Engineer: The target is cell division cycle protein 23 from Mesangiospermae, possibly a single domain of it: MGMPFYALYYFKKSSYLQPNDARLWIAMAQCYESDPLQMIEEAIKCYERAANSNDTEGIALHQLAKLHGMLGQSEEAAFYYKKDLERMEVEERQGQNFVEALLFLAKHYRSIGRFEEAEHYCTRLLDYTGPEKETAKNILQGLKRAQSGFPSMDIDHFAL

The starting minibinder is: SGAERRLRRGLRGLERQFRRVKALYEDPESDPDDVIAAFEALFAAFERVLGEFMREHARAGTRELGQAFVSLMRQIFDVEDAAMERYRRLKAAQ

Predicted starting complex, target first:
């Protein structure tokens, strides 16, 4: 764990020669956020630089979303989760990171009262097996009860 | 601890040397070659302190001490980058 000092020294030198290498910026970010340092703001800056480079794996967007979520910056986390979802859809890479993004966005929009957006992300989660599907079902049930509890247009209360 | 005190002493010495090198760079009467030589000496000192941190920090250092060292590293690189850019422009104009 004394390695982050030496690693940062050499990654910084390398970044002057290859400033658009996303993997260098990701490696620096990981050093900054490592247990010996926990310099989260510096890690975010490095991940932002990586996201503006050719990050074909999408590591930077996903980590930016997670770090902002960890800092309680839900609007910023949602922004990066949405960008990462868009990237994963275009690249047809819909694994665990995709599910994580959907779940965060569902919870985020529920928490700020944007129930149509929350329902959208929950519905997409129903296509996946695992605990996230059950969480999505519970959120959807809560949203339907909340909609029934608000004054609704005319006859929805009786028909549905 | 003795190791922690050595790390802090090394860091403080490096900070003082960096401050002097930065002042030399910012002085318009400085000889550009002297500024470059001062940075070379600064990086030699930096590498010695880096070696101490690599050997001792995981065992005897603190997170705050590691953060201070890495922040100083970044500052040194930022000023050195500016100094080298200015130096290259001065030499190209000659």
């Amino acid at each position: 764990m004394g390695m982050p000092f030496y690693a940062l020294y050499y990654f910084k030198k390398s970044s002057y020669l290859q400033p658009n290498d996303a993997r260098l910026w990701i490696a620096m970010a990981q050093c900054y956020e490592s247990d010996p340092l926990q310099m989260i703001e510096e890690a975010i800056k490095c991940y932002e630089r990586a996201a503006n480079s050719n990050d074909t794996e999408g590591i930077a967007l996903h980590q930016l979303a997670k770090l902002h979520g960890m800092l309680g910056q839900s609007e910023e986390a949602a922004f990066y989760y949405k960008k990462d979802l868009e990237r994963m859809e275009v690249e047809e890479r819909q694994g665990q990171n995709f599910v994580e993004a959907l779940l965060f966005l569902a919870k985020h929009y529920r928490s700020i009262g944007r129930f149509e957006e929350a329902e959208h992300y929950c519905t997409r989660l129903l296509d996946y097996t695992g605990p996230e599907k059950e969480t999505a079902k519970n959120i959807l049930q809560g949203l339907k009860r909340a909609q029934s509890g608000f004054p609704s247009m005319d006859i929805d209360h009786f028909a549905l | 601890s003795g190791a922690e005190r050595r790390l802090r002493r090394g860091l403080r010495g490096l900070e003082r040397q960096f401050r002097r090198v930065k002042a030399l760079y910012e002085d318009p009467e400085s000889d550009p070659d002297d500024v470059i030589a001062a940075f070379e000496a600064l990086f030699a000192a930096f590498e010695r302190v880096l070696g101490e941190f690599m050997r001792e920090h995981a065992r005897a250092g603190t997170r705050e001490l590691g953060q201070a060292f890495v922040s100083l590293m970044r500052q040194i690189f930022d000023v050195e980058d500016a100094a080298m850019e200015r130096y290259r422009r001065l030499k190209a104009a000659q």

Analyst: All structures and binding outcomes here are computational predictions, and none has been measured.

Engineer: The binder's Arg63 hydrogen-bonds to the target's Asp35 backbone and rests against Leu37 and Gln38, while binder Phe69 touches target Phe5. Tell me whether Arg63Ala with Phe69Leu affects binding.

Analyst: It seems to: predicted binding weakens sharply, and no reliable pose emerges. Alanine cannot replace arginine's reach or side-chain hydrogen bond, which may loosen the hold on that target loop, though either edit could be responsible.

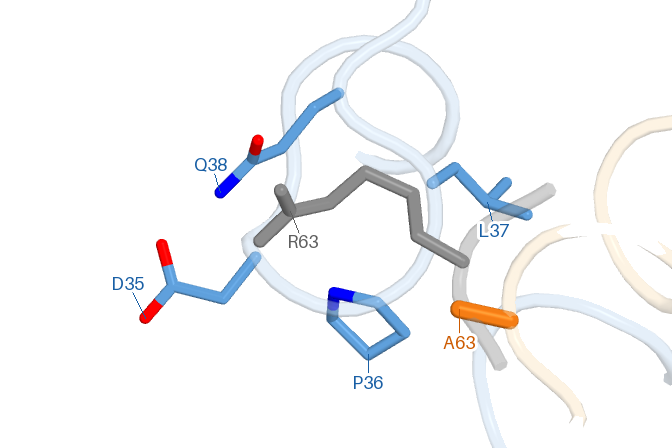
Arg63Ala is shown with the old side chain gray, the new one orange, and target Asp35, Pro36, Leu37 and Gln38 blue. In every panel, a dashed line is a polar contact in that particular model; a bond that most other predictions lack is treated as absent in the text.

Engineer: Binder Phe46 and Glu47 contact target Tyr9, the glutamate with a hydrogen bond. Binder Phe53 touches target Phe5, and binder Gln67 meets target Met39 and hydrogen-bonds to the Leu37 backbone. Would Phe46Asn, Glu47Arg, Phe53Tyr and Gln67Met together hurt the grip?

Analyst: Yes, they should weaken it greatly, with no dependable placement predicted. Stripping an aromatic neighbor and a hydrogen-bond acceptor from target Tyr9 may contribute, as may methionine's inability to donate glutamine's bond.

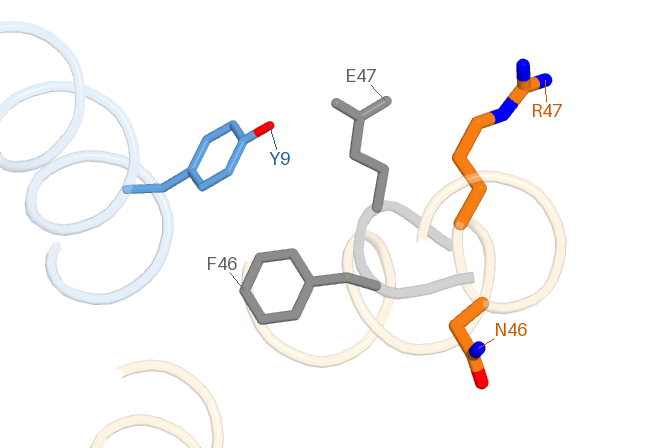
Glu47Arg and Phe46Asn are overlaid on the earlier pose beside target Tyr9.

Engineer: Besides Glu47's bond to target Tyr9, binder Met54 touches target Tyr6, and binder Met73 touches target Leu8 and Tyr9. Binder Val70 nestles among target Phe5, Leu8, Tyr32, Leu37 and Met39. Rate the mutant with Glu47Met, Met54Tyr, Val70Leu and Met73Val as positive, negative or null for affinity.

Analyst: Strongly negative, by prediction, and the pose is uncertain. Giving up a hydrogen-bonding group while reshaping several packed side chains probably spoils the fit.

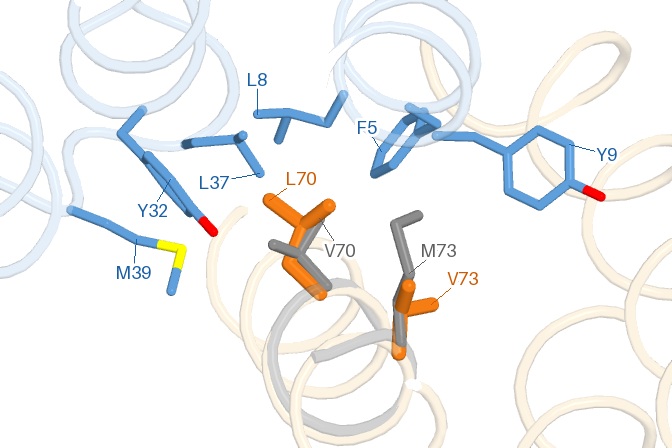
Val70Leu and Met73Val are overlaid on the earlier pose among target Phe5, Leu8, Tyr9, Tyr32, Leu37 and Met39.

Engineer: In the binder's third helix, Val70 occupies that hydrophobic patch and Gly66 grazes target Phe5 and Leu37. Does the Gly66Pro and Val70Leu mutant hold on as well as the starting design?

Analyst: No, it is predicted to hold far less well, with no trustworthy pose. Proline may distort the helix, and leucine may crowd the patch. The starting sequence remains the best design so far.

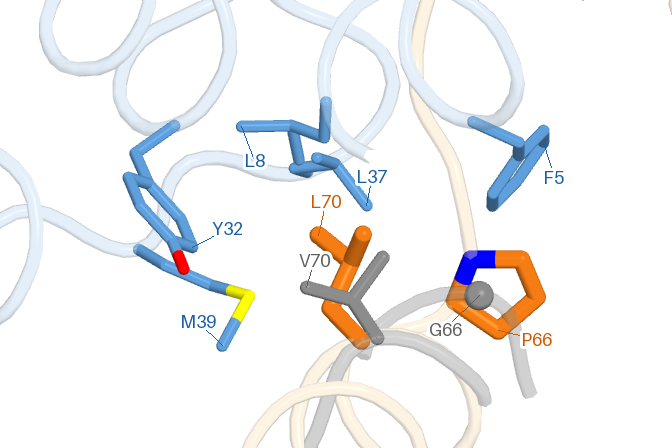
Val70Leu and Gly66Pro are overlaid on the earlier pose near target Phe5, Leu8, Tyr32, Leu37 and Met39.

Engineer: Binder Phe53 leans on target Phe5, and binder Arg74 sits near target Lys45, another positive charge. Tell me whether Phe53Leu with Arg74Ile affects binding.

Analyst: It seems to: predicted binding improves. Leu53 keeps the contact, and Ile74 settles against target Tyr32 and Glu42. Binder His57 gains target Met3, while binder Phe69 leaves target Phe5. Trading charge repulsion for packing is a plausible reason, though neither edit is tested alone. Both carry forward.

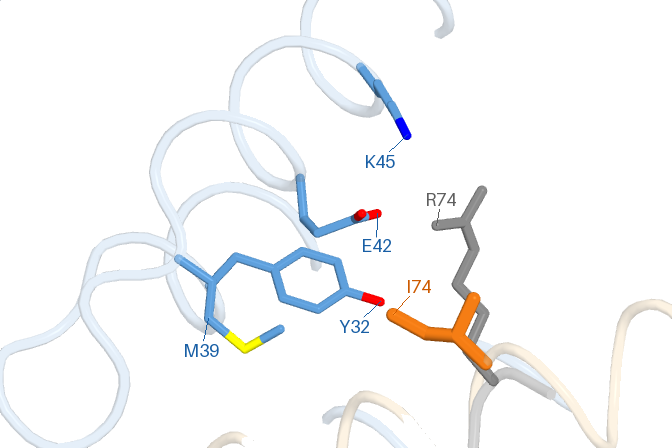
Arg74Ile is shown with target Tyr32, Met39, Glu42 and Lys45.

Engineer: Binder Asp81 rests against target Tyr16, which binder Glu80 only brushes. Would Glu80Gln with Asp81Ser hurt the grip?

Analyst: Yes, modelled binding is much weaker. The binder adopts a different pose, with Gln80 against target Met3 and Ser81 lacking a stable partner. The two acidic side chains may help orient it, but their modest contacts don't explain so large a change.

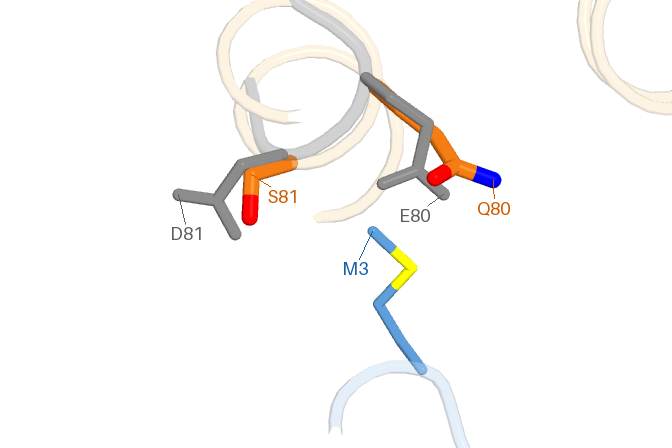
Glu80Gln and Asp81Ser are shown with target Met3, the old binder overlaid on the new pose.

Engineer: Binder Phe77 lies across target Tyr9, Lys12, Lys13 and Tyr16, and its backbone hydrogen-bonds to Tyr16, which binder Glu80 skims. Rate Phe77Lys with Glu80Val for affinity.

Analyst: Very negative, most likely, with no convincing pose predicted. A lysine here replaces a broad nonpolar surface with positive charge beside two target lysines, which probably repel it.

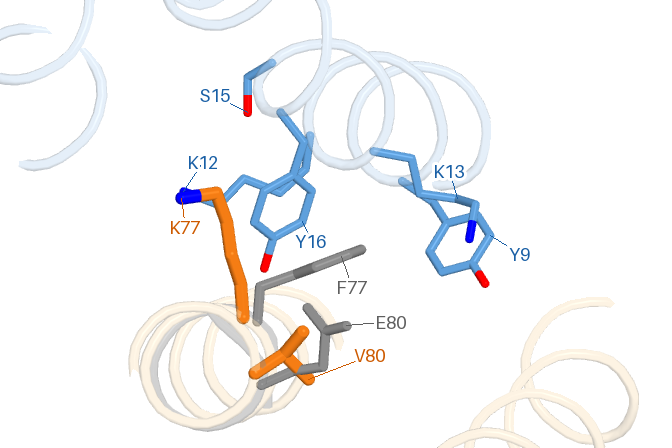
Phe77Lys and Glu80Val are overlaid on the earlier pose beside target Tyr9, Lys12, Lys13, Ser15 and Tyr16.

Engineer: Binder Phe43 touches target Tyr9, and binder Leu50 spans target Phe5, Tyr6 and Tyr9. The binder's Gly66 skims target Phe5 and Leu37, and its Phe77 covers the target helix from Tyr9 to Tyr16. With Phe43Lys, Leu50Ile, Gly66Ala and Phe77His, does it hold on as well?

Analyst: No, the predicted hold is far weaker. Ala66 meets target Phe5 and binder Met73 gains target Lys12, but Lys43 only grazes target Tyr9, Ile50 loses steady contact, and His77 keeps just target Lys12 and Tyr16. Thinner packing around the target's aromatic rings is the likely cost.

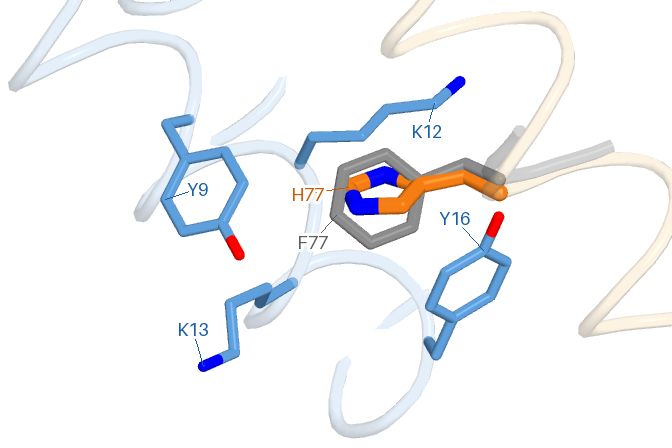
Phe77His is shown with target Tyr9, Lys12, Lys13 and Tyr16.

Engineer: In the binder's second helix, Phe43 touches target Tyr9, and Met54 touches target Met3, Phe5 and Tyr6. Tell me whether Phe43Asp with Met54Glu affects binding.

Analyst: It seems to: computed binding improves, and both edits join the best design so far. Glu54 keeps those contacts and adds hydrogen bonds to the target's Phe5 and Tyr6 backbone. Asp43 lightly touches target Tyr9 and Lys13. Binder His57 shifts from target Met3 to Pro4, and binder Met73 gains target Lys12. Backbone NH groups are exposed where a helix begins, so Glu54 may cap the target helix, while Asp43 may complement the nearby lysine.

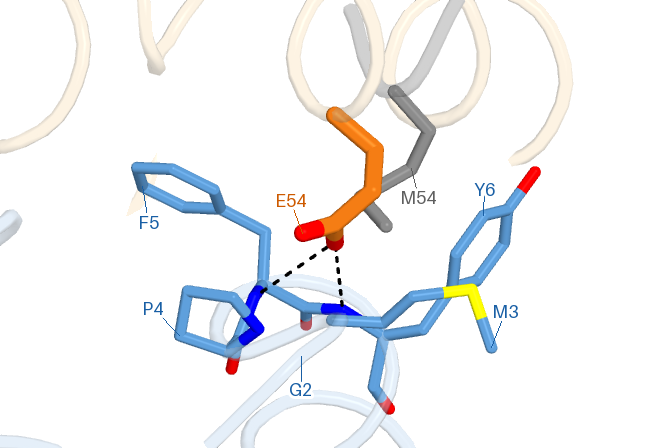
Met54Glu is shown with target Gly2, Met3, Pro4, Phe5 and Tyr6.

Engineer: Binder Glu15 has no lasting target contact, Phe46 touches target Tyr9, and binder Ser71 brushes target Met39. Binder Phe77 still spans target Tyr9, Lys12, Lys13 and Tyr16. Would Glu15Arg, Phe46Tyr, Ser71Gln and Phe77Leu hurt the grip?

Analyst: No, they are predicted to improve it, and all four carry forward. Tyr46 and Leu77 preserve the old contacts, Gln71 reaches target Met39 more fully, and Arg15 stays off the interface. Binder Glu47 gains a hydrogen bond to target Tyr10, while binder His57 leaves target Pro4. The added packing and bond may explain the gain, and position 77 apparently needs no aromatic ring.

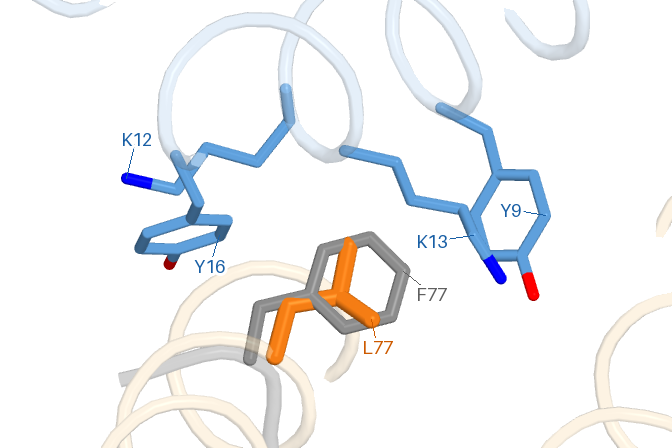
Phe77Leu is shown with target Tyr9, Lys12, Lys13 and Tyr16.

Engineer: Binder Leu77 now covers that stretch, and Arg63 holds the target loop at Asp35, Leu37 and Gln38. Rate Arg63Met with Leu77Asn for affinity.

Analyst: Heavily negative, the prediction says. Met63 retains only target Gln38, and Asn77 scarcely reaches target Lys12 and Lys13. Binder Glu47 loses its bond to target Tyr10, and binder Asp78 loses a salt bridge to target Lys12 and a hydrogen bond to Tyr16. Both ends of the binder's third helix seem to loosen.

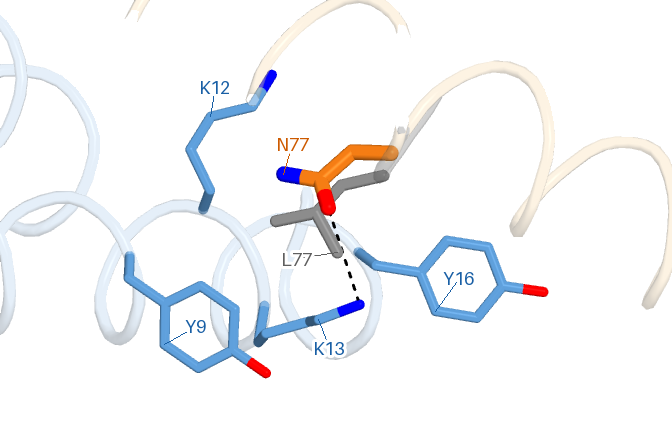
Leu77Asn is shown with target Tyr9, Lys12, Lys13 and Tyr16.

Engineer: Neither Ala41, in the binder's second helix, nor Thr62, in the following loop, consistently touches the target. Does the Ala41Glu and Thr62Ser mutant hold on as well as the best design so far?

Analyst: Yes, about as well in the prediction. Both positions remain off the interface, which probably explains it. Binder Arg63 gains target Pro36, and binder Glu47 loses its bond to target Tyr10. Neither edit is kept.

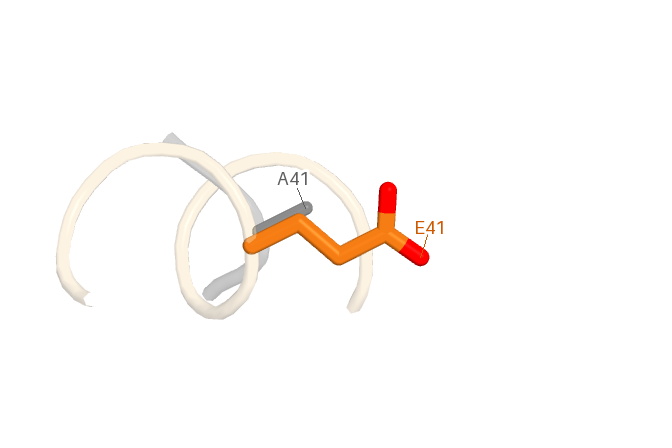
Ala41Glu is shown with no target residue close enough to draw.

Engineer: Binder Tyr46 touches target Tyr9, and binder Glu54 bonds to the start of that target helix. The binder's Ile74 meets target Tyr32, and its Leu77 reaches from target Tyr9 to Tyr16. Tell me whether Tyr46Met, Glu54Gln, Ile74Phe and Leu77Phe affect binding.

Analyst: They seem to: predicted binding falls steeply. Gln54 and Phe77 keep the existing contacts, Met46 hardly reaches target Tyr9, and Phe74 spreads over target Leu8, Lys12, Met28 and Tyr32. Binder Glu47, Arg63 and Val70 lose target Tyr10, Leu37 and Met39, respectively. The bulkier Phe74 may displace its neighbors, though losing the ring at 46 or the charge at 54 could also matter.

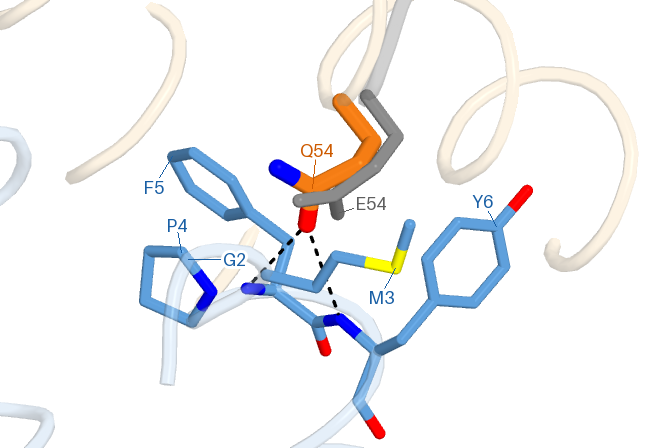
Glu54Gln is shown with target Gly2, Met3, Pro4, Phe5 and Tyr6.

Engineer: Binder Leu50 sits against target Phe5, Tyr6 and Tyr9, and binder Glu54 bonds to the backbone of the first two. Would Leu50Pro with Glu54Pro hurt the grip?

Analyst: Yes, a severe weakening is expected. Pro50 keeps only target Phe5, and Pro54 has no stable contact. Binder Asp43 replaces Glu47 in bonding to target Tyr9, and binder Arg55 reaches target Met3, but binder His57 and Met73 lose target Phe5 and Lys12, respectively. Two prolines probably deform the second helix.

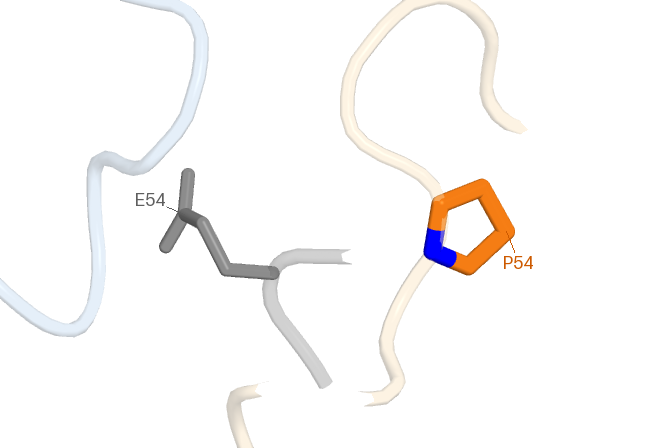
Glu54Pro is shown with the old binder overlaid on the new pose and no target residue near enough to draw.

Engineer: Binder Leu50 faces those same three target rings, and binder Val70 fills the patch that includes target Leu37. Rate Leu50Met with Val70Ile for affinity.

Analyst: Negative, most likely: a clear predicted loss, though a less drastic one. Met50 keeps its partners, but Ile70 loses target Leu37, and binder Glu47 loses target Tyr9 and Tyr10. Binder His57, Phe69 and Gln71 gain target Pro4, Phe5 and Glu42, respectively, apparently without compensating. Even conservative edits may shift a snug interface.

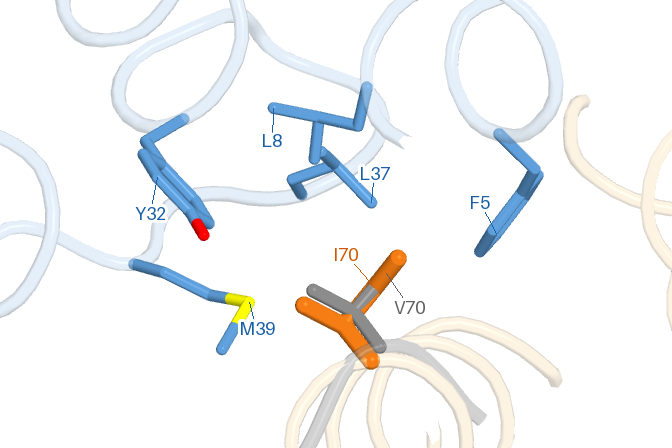
Val70Ile is shown with target Phe5, Leu8, Tyr32, Leu37 and Met39.

Engineer: Which design is best overall?

Analyst: The one carrying Glu15Arg, Phe43Asp, Phe46Tyr, Phe53Leu, Met54Glu, Ser71Gln, Arg74Ile and Phe77Leu. It has a confidently modelled interface and is predicted to bind far better than the start: SGAERRLRRGLRGLRRQFRRVKALYEDPESDPDDVIAAFEALDAAYERVLGELEREHARAGTRELGQAFVQLMIQILDVEDAAMERYRRLKAAQ

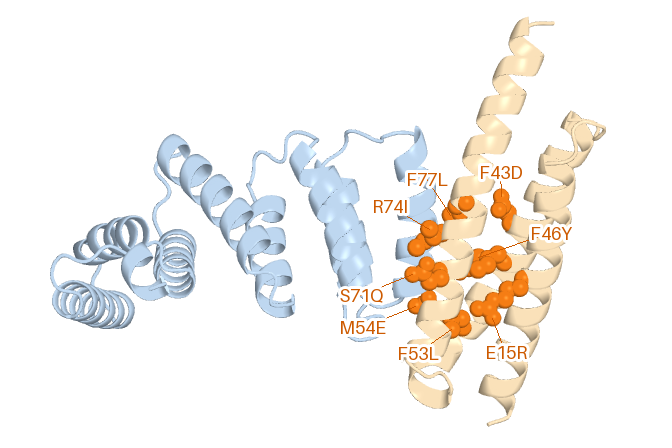
The final complex is shown with the target pale blue, the binder pale orange, and side chains that differ from the start as orange spheres.

Engineer: What does this target want from a binder?

Analyst: Since the edits come in groups, preferences at single positions are inferences. The predictions favor a closely fitted nonpolar center: binder Leu50, Leu53, Met73 and Leu77, with a ring at 46, along the target helix from Phe5 to Tyr16, and binder Val70 and Ile74 against target Tyr32.

Around it, they favor polar anchors. Binder Glu54 bonds to the target's Phe5 and Tyr6 backbone, binder Glu47 to target Tyr9 and Tyr10, and binder Arg63 and Gln67 to the target's loop backbone. Binder Asp43 and Asp78 form salt bridges with target Lys13 and Lys12, respectively.

They disfavor mutants that put proline in the binder's contacting helices, place polar or positive side chains at 77, enlarge Val70, or replace Leu50, Glu47, Arg63 or the acidic pair at 80 and 81.